The target is the toxin RelG from Bacillota, possibly a single domain of it, and the binder is a nanobody. Residues are numbered sequentially along each chain, not by an antibody scheme. All the structures and effects on binding described here come from computation rather than experiment.

Target sequence: MRYNVVFSKTALKQLKKMDNYTKLMLVNWIEKNLGNCEDPRIYGKALKGNLKNQWRYRVGDYRILCNIEDDKLIILVINVGHRREIYK

Starting design: QVQLQESGGGLVQAGGSLRLSCAASGRTDSINAMGWFRKAPGKEREFVAAIDSLDVLRYYADSVKGRFAFSRDNAKNTVYLQMNSLKPEDTAVYYCVAQSSGDINLTPQSFYDYWGQGTQVTVSS

Computed backbone of the complex, before any changes:
């Protein structure tokens, strides 16, 4: 069973505000590592310790916050941002 | 509702180029992504290329990467597909597509709410 990545409008707006290099690097990372993956939880960790569907990935100084919808096989990218800004 | 009108199809020799256009009208403020699918005789519809309305995501099918490029005229809600180095296997009806749903996934055809009538591209050898 393989997951599909879906982007929220908020995540796309956040990516749009980034310089082109950072935007492309993050989009490429998401597609390479999460696109059509069998296990979205191999990388990253739960955003809150006991909530398995709210997941966080780390790419350099950036963070990718997702909701994993196992019943739909969807990884919904909710937010993308610099580590110092995304948790505020 | 959204209406999509393709243009620019035709007959071209292998190695040649065509530029497809797709203009959107109607409730265009609701469009989150636009793209192209194609249907060749005896084959299933296949994804060709798409972009989201913010131009953050640009996806191409592997079979067309490096040969096809698309652009968007933000003022006109129009997308273009520049097709270079055309091959006979590119022969198909090309459909312009748009999605207006909330969350965005560019490649599955089930995410596209609106489909144009199609424009024939024929590449002769």
């Amino acid at each position: 069973m393989r997951y599909n990545v879906v982007f929220s409008k908020t995540a796309l707006k956040q990516l749009k505000k980034m310089d082109n290099y950072t935007k492309l690097m993050l989009v490429n990372w998401i597609e390479k590592n999460l696109g059509n993956c069998e296990d979205p939880r191999i990388y990253g960790k739960a955003l809150k310790g006991n909530l398995k569907n709210q997941w966080r990935y780390r790419v350099g100084d950036y963070r990718i916050l997702c909701n994993i919808e196992d019943d739909k096989l969807i990884i919904l990218v909710i937010n993308v941002g610099h580590r110092r800004e995304i948790y505020k | 509702q959204v209406q999509l009108q393709e243009s620019g199809g035709g007959l071209v020799q292998a190695g040649g180029s065509l530029r497809l256009s797709c203009a959107a009208s109607g409730r265009t403020d609701s469009i989150n992504a636009m793209g192209w699918f194609r249907k060749a005789p005896g084959k299933e519809r296949e994804f060709v290329a798409a972009i989201d309305s913010l131009d953050v995501l640009r996806y191409y099918a592997d079979s067309v990467k490096g040969r096809f490029a698309f652009s968007r005229d933000n003022a006109k809600n129009t997308v273009y597909l520049q097709m270079n180095s055309l091959k006979p296997e590119d022969t198909a009806v090309y459909y312009c597509v748009a999605q207006s749903s909330g969350d965005i996934n560019l490649t599955p055809q089930s995410f596209y709410d609106y489909w144009g009538q199609g424009t024939q591209v024929t590449v002769s050898s």

The starting design sits across a helical face of RelG and the adjoining strands. CDR2 covers the helices: binder Asp52, Leu54, Val56 and Leu57 gather around target Leu12, with Val56 also reaching Leu15, Lys16 and Lys23, and Leu57 reaching Phe7 and Val27. Binder Tyr59 hydrogen-bonds to target Glu31, and Asn32 of CDR1 to target Lys9. CDR3 lies along the strands, where Ile104 pairs its backbone with that of target Phe7, and Asp103, Asn105 and Phe111 rest against target Val6.

## D103L in CDR3

The D103L mutant looks, in prediction, like a better binder than the starting design. Binder Asp103 lies against target Val6 and Leu76. Leucine keeps only the Leu76 contact, but neighbouring Gly102 gains a backbone hydrogen bond with target Lys9. Both that bond and the removal of a carboxylate from a nonpolar patch may help. This mutant becomes the current lead.

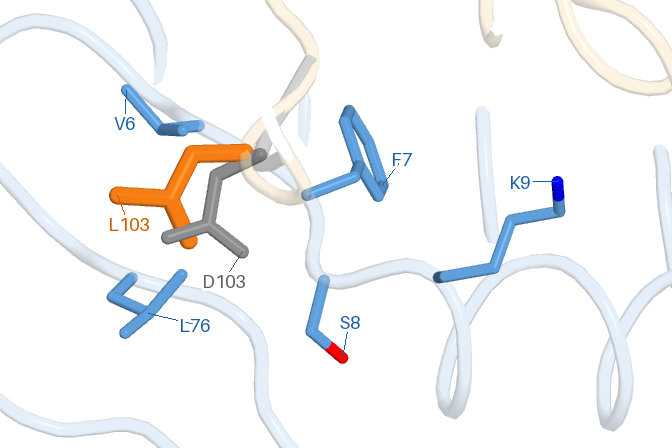
D103L near target Val6, Lys9 and Leu76, with the old side chain gray, the new one orange and target residues blue. The close-ups each come from a single predicted structure, whose polar contacts are dashed; the text goes by what most predictions agree on, which may be fewer bonds.

## S53W in CDR2

The S53W mutant is compared with the current lead, and its predicted binding is worse. Binder Ser53 hydrogen-bonds to target Lys9, whereas tryptophan finds no lasting contact with RelG. The mutation seems to give up a useful polar bond for bulk that does nothing, and it is dropped.

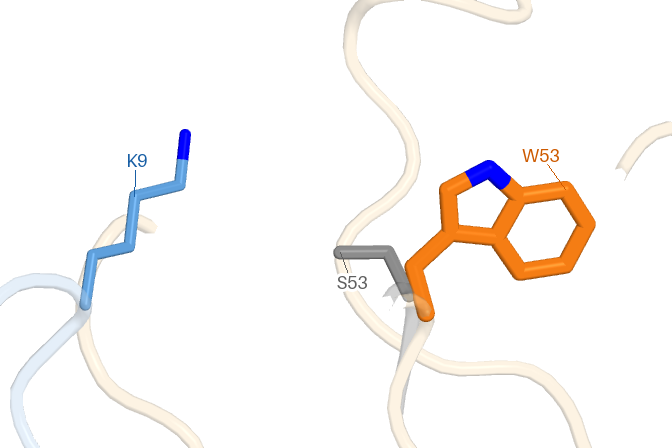
S53W beside target Lys9.

## L54I in CDR2

The L54I mutant probably binds the target less well. Like leucine, isoleucine touches target Leu12 and Lys13 and keeps a backbone hydrogen bond to Lys16, so the local contacts do not explain the decline. Elsewhere, the bond between binder Gly102 and target Lys9 disappears, which may contribute. Leu54 stays.

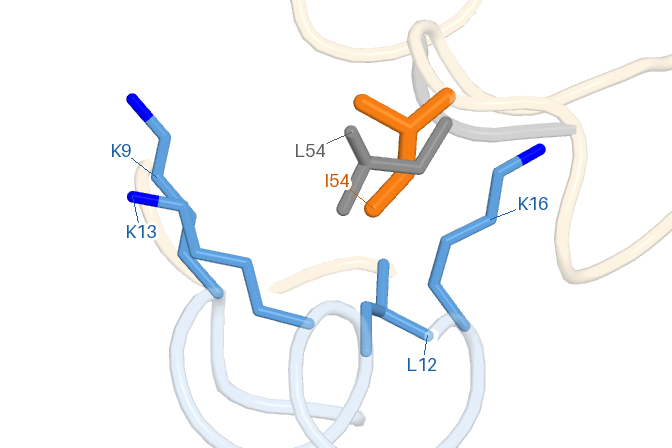
L54I among target Lys9, Leu12, Lys13 and Lys16.

## L57V in CDR2

L57V, applied to the current lead, is predicted to yield a far looser binder. Binder Leu57 spans a hydrophobic patch formed by target Phe7, Leu12 and Val27. With valine, the complex cannot be modelled reliably, so there are no new contacts to inspect. The shorter side chain may be unable to bridge the patch, and leucine is kept.

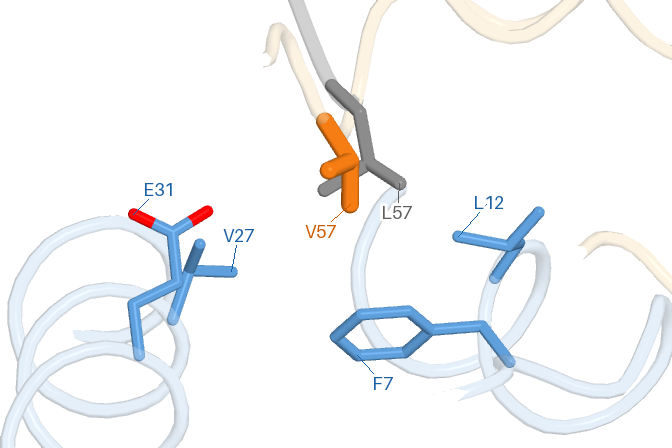
L57V with target Phe7, Leu12, Val27 and Glu31.

## L103R in CDR3

In silico, L103R should raise affinity for the target. Where binder Leu103 touches only target Leu76, arginine lies across both Val6 and Leu76 and forms a salt bridge with Glu69. Its long stem suits the nonpolar surface while its tip reaches the acid, apparently outweighing the like charge of nearby target Lys72. In hindsight, Glu69 may also have disfavoured the original aspartate. The Arg103 mutant becomes the current lead.

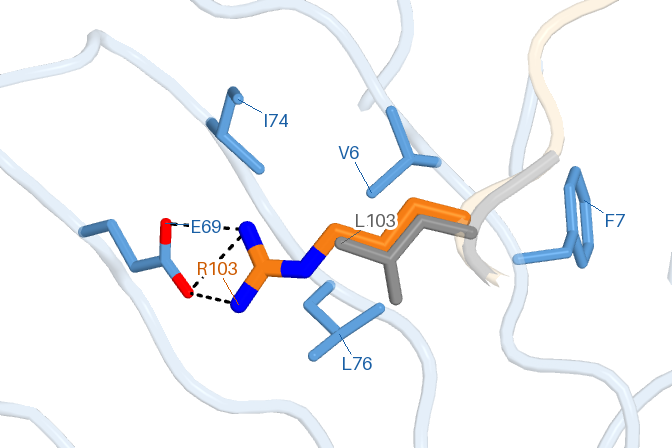
L103R with target Val6, Glu69, Ile74 and Leu76.

## L54K in CDR2

In terms of predicted binding, L54K makes the binder far inferior to the current lead. Binder Leu54 sits against target Lys9, Leu12 and Lys13, with its backbone bonded to Lys16. The lysine mutant has no dependable placement on the target. Repulsion is a plausible cause, since the mutation puts a positive charge among the target's own lysines. It is not carried forward.

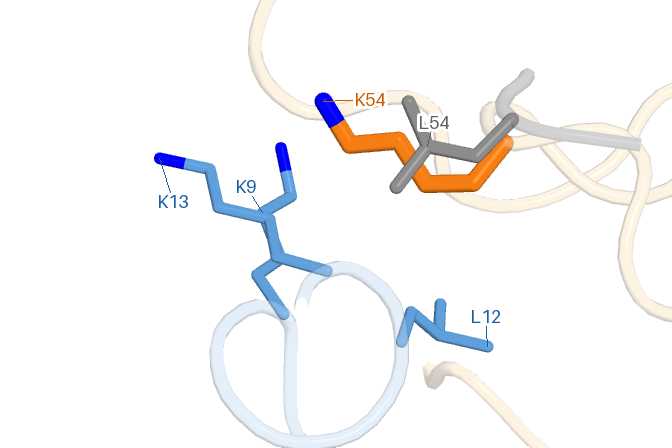
L54K with target Lys9, Leu12 and Lys13.

## L57F in CDR2

The L57F mutant looks like a much worse binder in the model. Phenylalanine keeps leucine's contact with target Val27, but leaves Phe7 and Leu12 for Glu31, and the nanobody shifts. Binder Leu54 moves from target Lys13 toward Leu15, Lys16 and Lys23. Binder Asn32 loses its bond to target Lys9, and Asp52 its contact with Leu12. The ring seems too large for the space leucine fills, and the lead is unchanged.

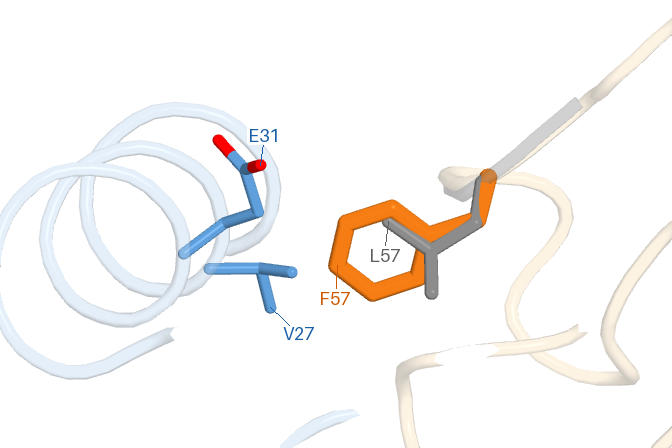
L57F with target Val27 and Glu31, the old binder laid onto the new pose.

## F111M in CDR3

Set against the current lead, the F111M mutant has about equivalent predicted binding. Binder Phe111 rests on target Val6. Methionine makes no persistent contact, but binder Asn105 now touches Val6. Either the ring contributes little or Asn105 makes up for it. With nothing gained, Phe111 stays.

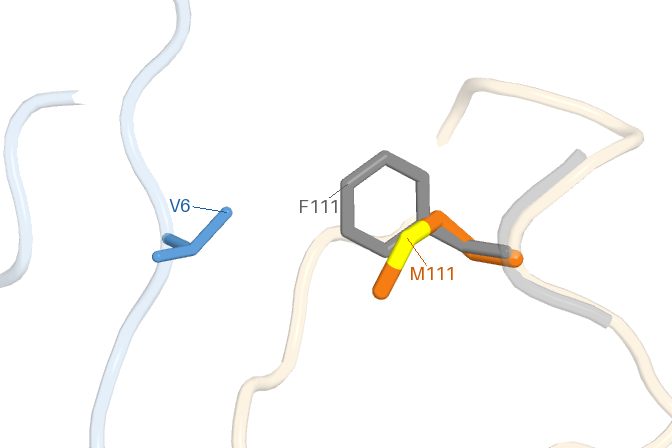
F111M beside target Val6.

## L57T in CDR2

The L57T mutant is expected to bind the target far more weakly. The nanobody adopts a different pose, in which threonine only grazes target Leu24 and makes none of leucine's contacts with Phe7, Leu12 and Val27. Threonine is short like valine and also polar, so it probably covers the hydrophobic patch poorly. The mutation is dropped.

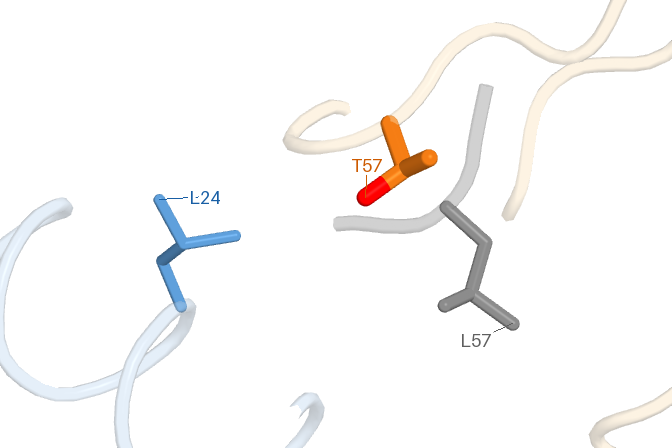
L57T with target Leu24, the old binder laid onto the new pose.

## L57H in CDR2

L57H yields a much looser binder, by prediction. Histidine touches target Val27 and hydrogen-bonds to Asn28 and Glu31, but gives up Phe7 and Leu12. The pose shifts much as it does with phenylalanine: binder Leu54 slides toward target Lys23, and Asn32 and Asp52 lose their partners. The new hydrogen bonds do not appear to repay the lost fit. Leucine is kept, its length and shape seemingly suiting this patch better than a shorter chain or a ring.

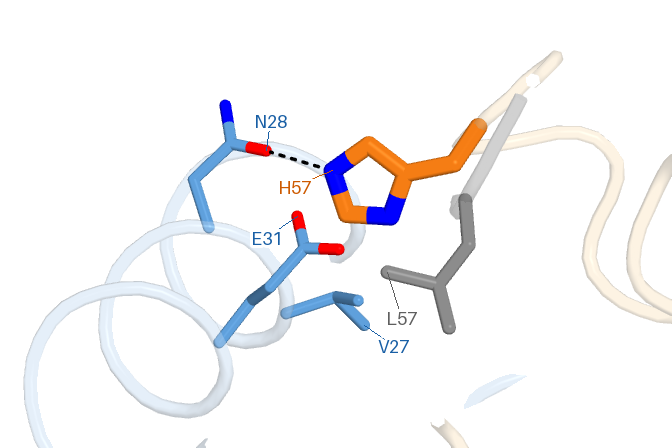
L57H with target Val27, Asn28 and Glu31, the old binder laid onto the new pose.

## I104F in CDR3

In silico, I104F should sharply lower affinity. Binder Ile104 pairs its backbone with target Phe7 while its side chain meets Leu12, linking the strand and the helix. With phenylalanine, no trustworthy complex emerges. Backbone pairing needs a close approach, which a bulky ring may prevent. Ile104 is retained.

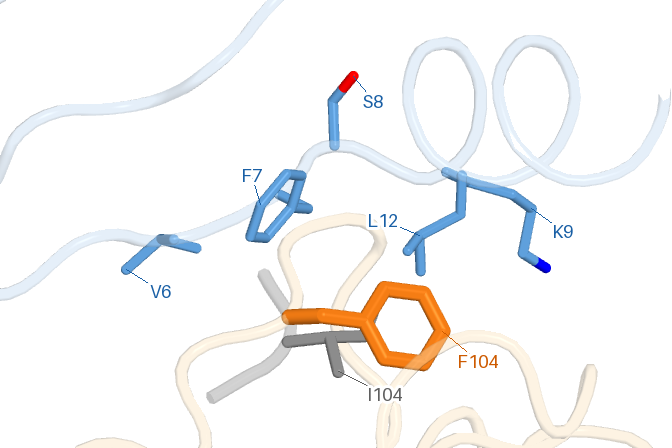
I104F with target Val6, Phe7, Ser8, Lys9 and Leu12.

## D52Q in CDR2

D52Q presumably leaves the binder inferior to the current lead in predicted binding. Binder Asp52 sits against target Leu12, whereas glutamine only brushes Phe7 and Leu12, and the pose shifts. Binder Leu54 picks up target Phe7, Leu15 and Lys16, but loses Lys13 and its backbone bond to Lys16. Binder Asn32 also loses target Lys9. The longer side chain may crowd the loop, and losing a negative charge near a lysine-rich helix may add to the cost. Asp52 stays.

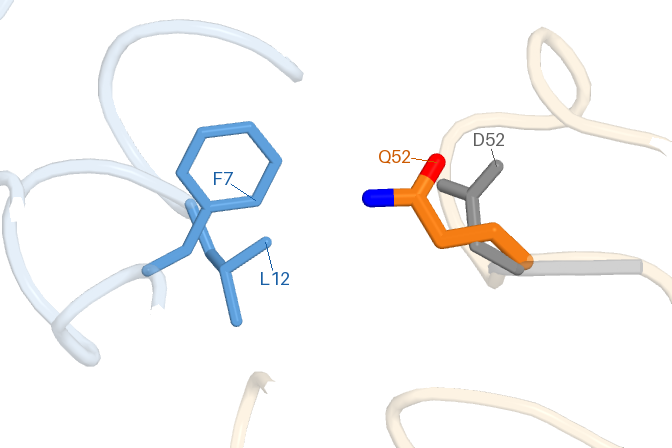
D52Q with target Phe7 and Leu12, the old binder laid onto the new pose.

## N105D in CDR3

The N105D mutant looks like a far worse binder in prediction. In the current lead, binder Asn105 hydrogen-bonds to the backbone of target Val5. The aspartate mutant cannot be placed with confidence. Aspartate has nearly the same shape but lacks the amide hydrogen-bond donor, so it may leave a negative charge facing a backbone carbonyl. The mutation is dropped.

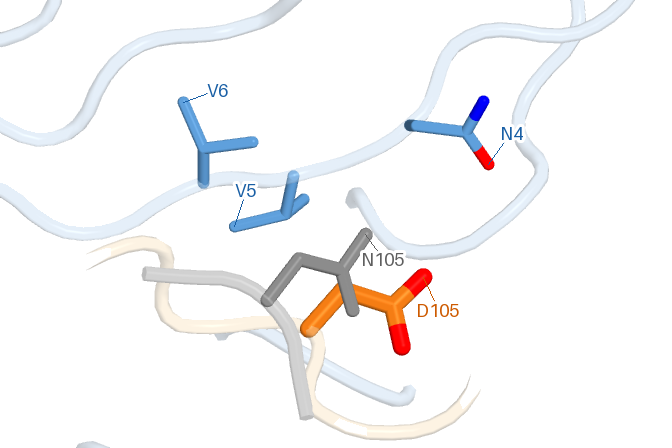
N105D with target Asn4, Val5 and Val6, the mutant laid onto the earlier design's pose.

## P108L in CDR3

The P108L mutant is compared with the current lead, and its computed binding is better. Binder Pro108 has no stable contact with RelG, while leucine reaches target Asn4. This extends CDR3's coverage along the strand, which likely explains the gain, though removing proline could also let the loop settle differently. The mutant becomes the current lead.

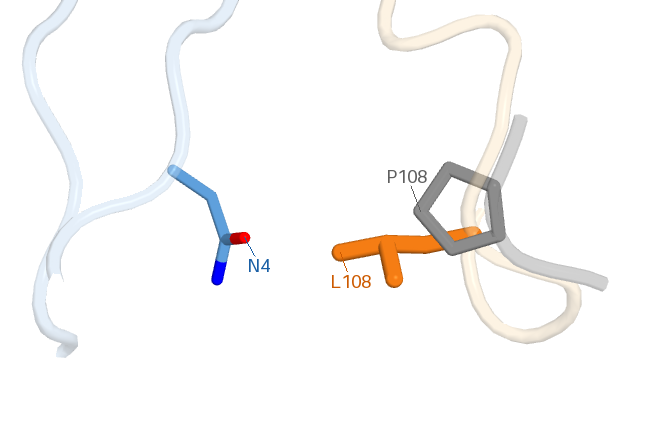
P108L beside target Asn4.

## L54N in CDR2

The L54N mutant probably binds the target about equally well. Asparagine rests against target Lys16 but loses leucine's contacts with Leu12 and Lys13 and the backbone bond to Lys16. Binder Asn32 also loses its bond to target Lys9. The contacts do not explain why this is tolerated when isoleucine is not, but the result suggests that position 54 need not be hydrophobic. The lead keeps Leu54.

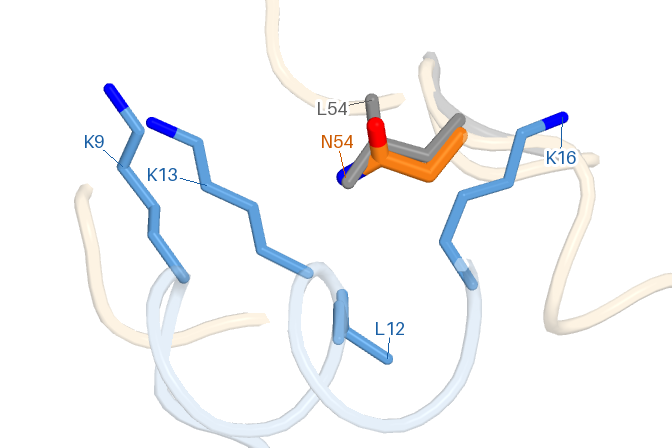
L54N among target Lys9, Leu12, Lys13 and Lys16.

## G102K in CDR3

G102K yields a binder predicted to be equivalent to the current lead. Binder residue 102 keeps its backbone hydrogen bond with target Lys9, and the lysine side chain adds no contact. The position seems to act through its main chain, so the mutation brings no benefit and is not adopted.

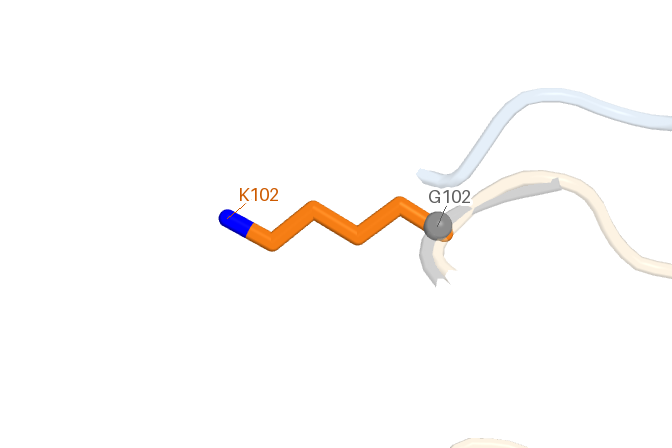
G102K, with no target residue close enough to be drawn.

## M34N in CDR1

In silico, M34N should leave affinity about the same. Neither methionine nor asparagine at binder position 34 engages RelG consistently. Binder Ile104 loses a contact with target Lys9, at no apparent cost. Met34 stays.

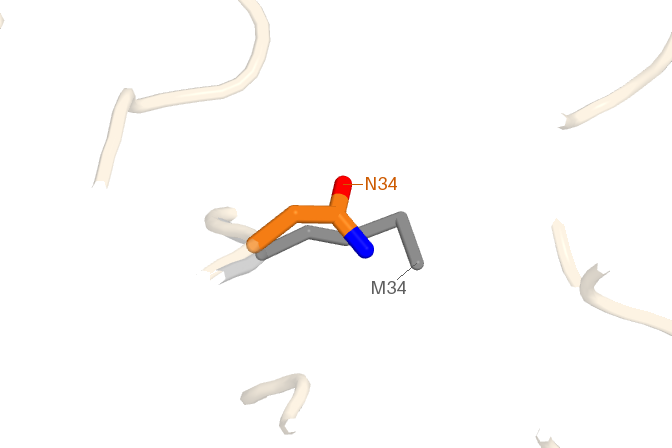
M34N, with no target residue close enough to be drawn.

## The resulting design

The best design carries D103R, reached by way of leucine, and P108L. It is predicted to bind far better than the starting design, and its interface is modelled with confidence.

Final design: QVQLQESGGGLVQAGGSLRLSCAASGRTDSINAMGWFRKAPGKEREFVAAIDSLDVLRYYADSVKGRFAFSRDNAKNTVYLQMNSLKPEDTAVYYCVAQSSGRINLTLQSFYDYWGQGTQVTVSS

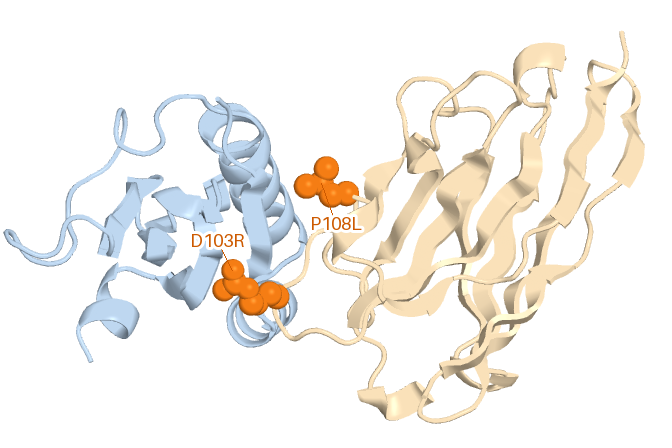
The whole final complex, with the target pale blue, the binder pale orange and the side chains that differ from the start as orange spheres.

## What RelG asks of a binder

On the helical face, the predictions favor a close hydrophobic fit around target Phe7, Leu12 and Val27. Keep leucine at binder position 57 and isoleucine at 104: shorter side chains at 57, and rings at either position, are heavily penalized. Nearby, they favor aspartate over the longer glutamine at 52, and serine over tryptophan at 53. Position 54 accepts leucine or asparagine, but isoleucine fares worse and lysine, facing the target's lysines, far worse. Binder Val56 and Tyr59 keep their contacts, though neither is tested by mutation.

Along the strands, the predictions favor preserving the hydrogen bonds from binder Gly102, Ile104 and Asn105 to the target backbone, with an amide and not an acid at 105. The gains come from this side: arginine at 103 to meet target Glu69, and leucine at 108 to reach target Asn4. Positions 34, 102 and 111 tolerate the substitutions tried, with no predicted benefit.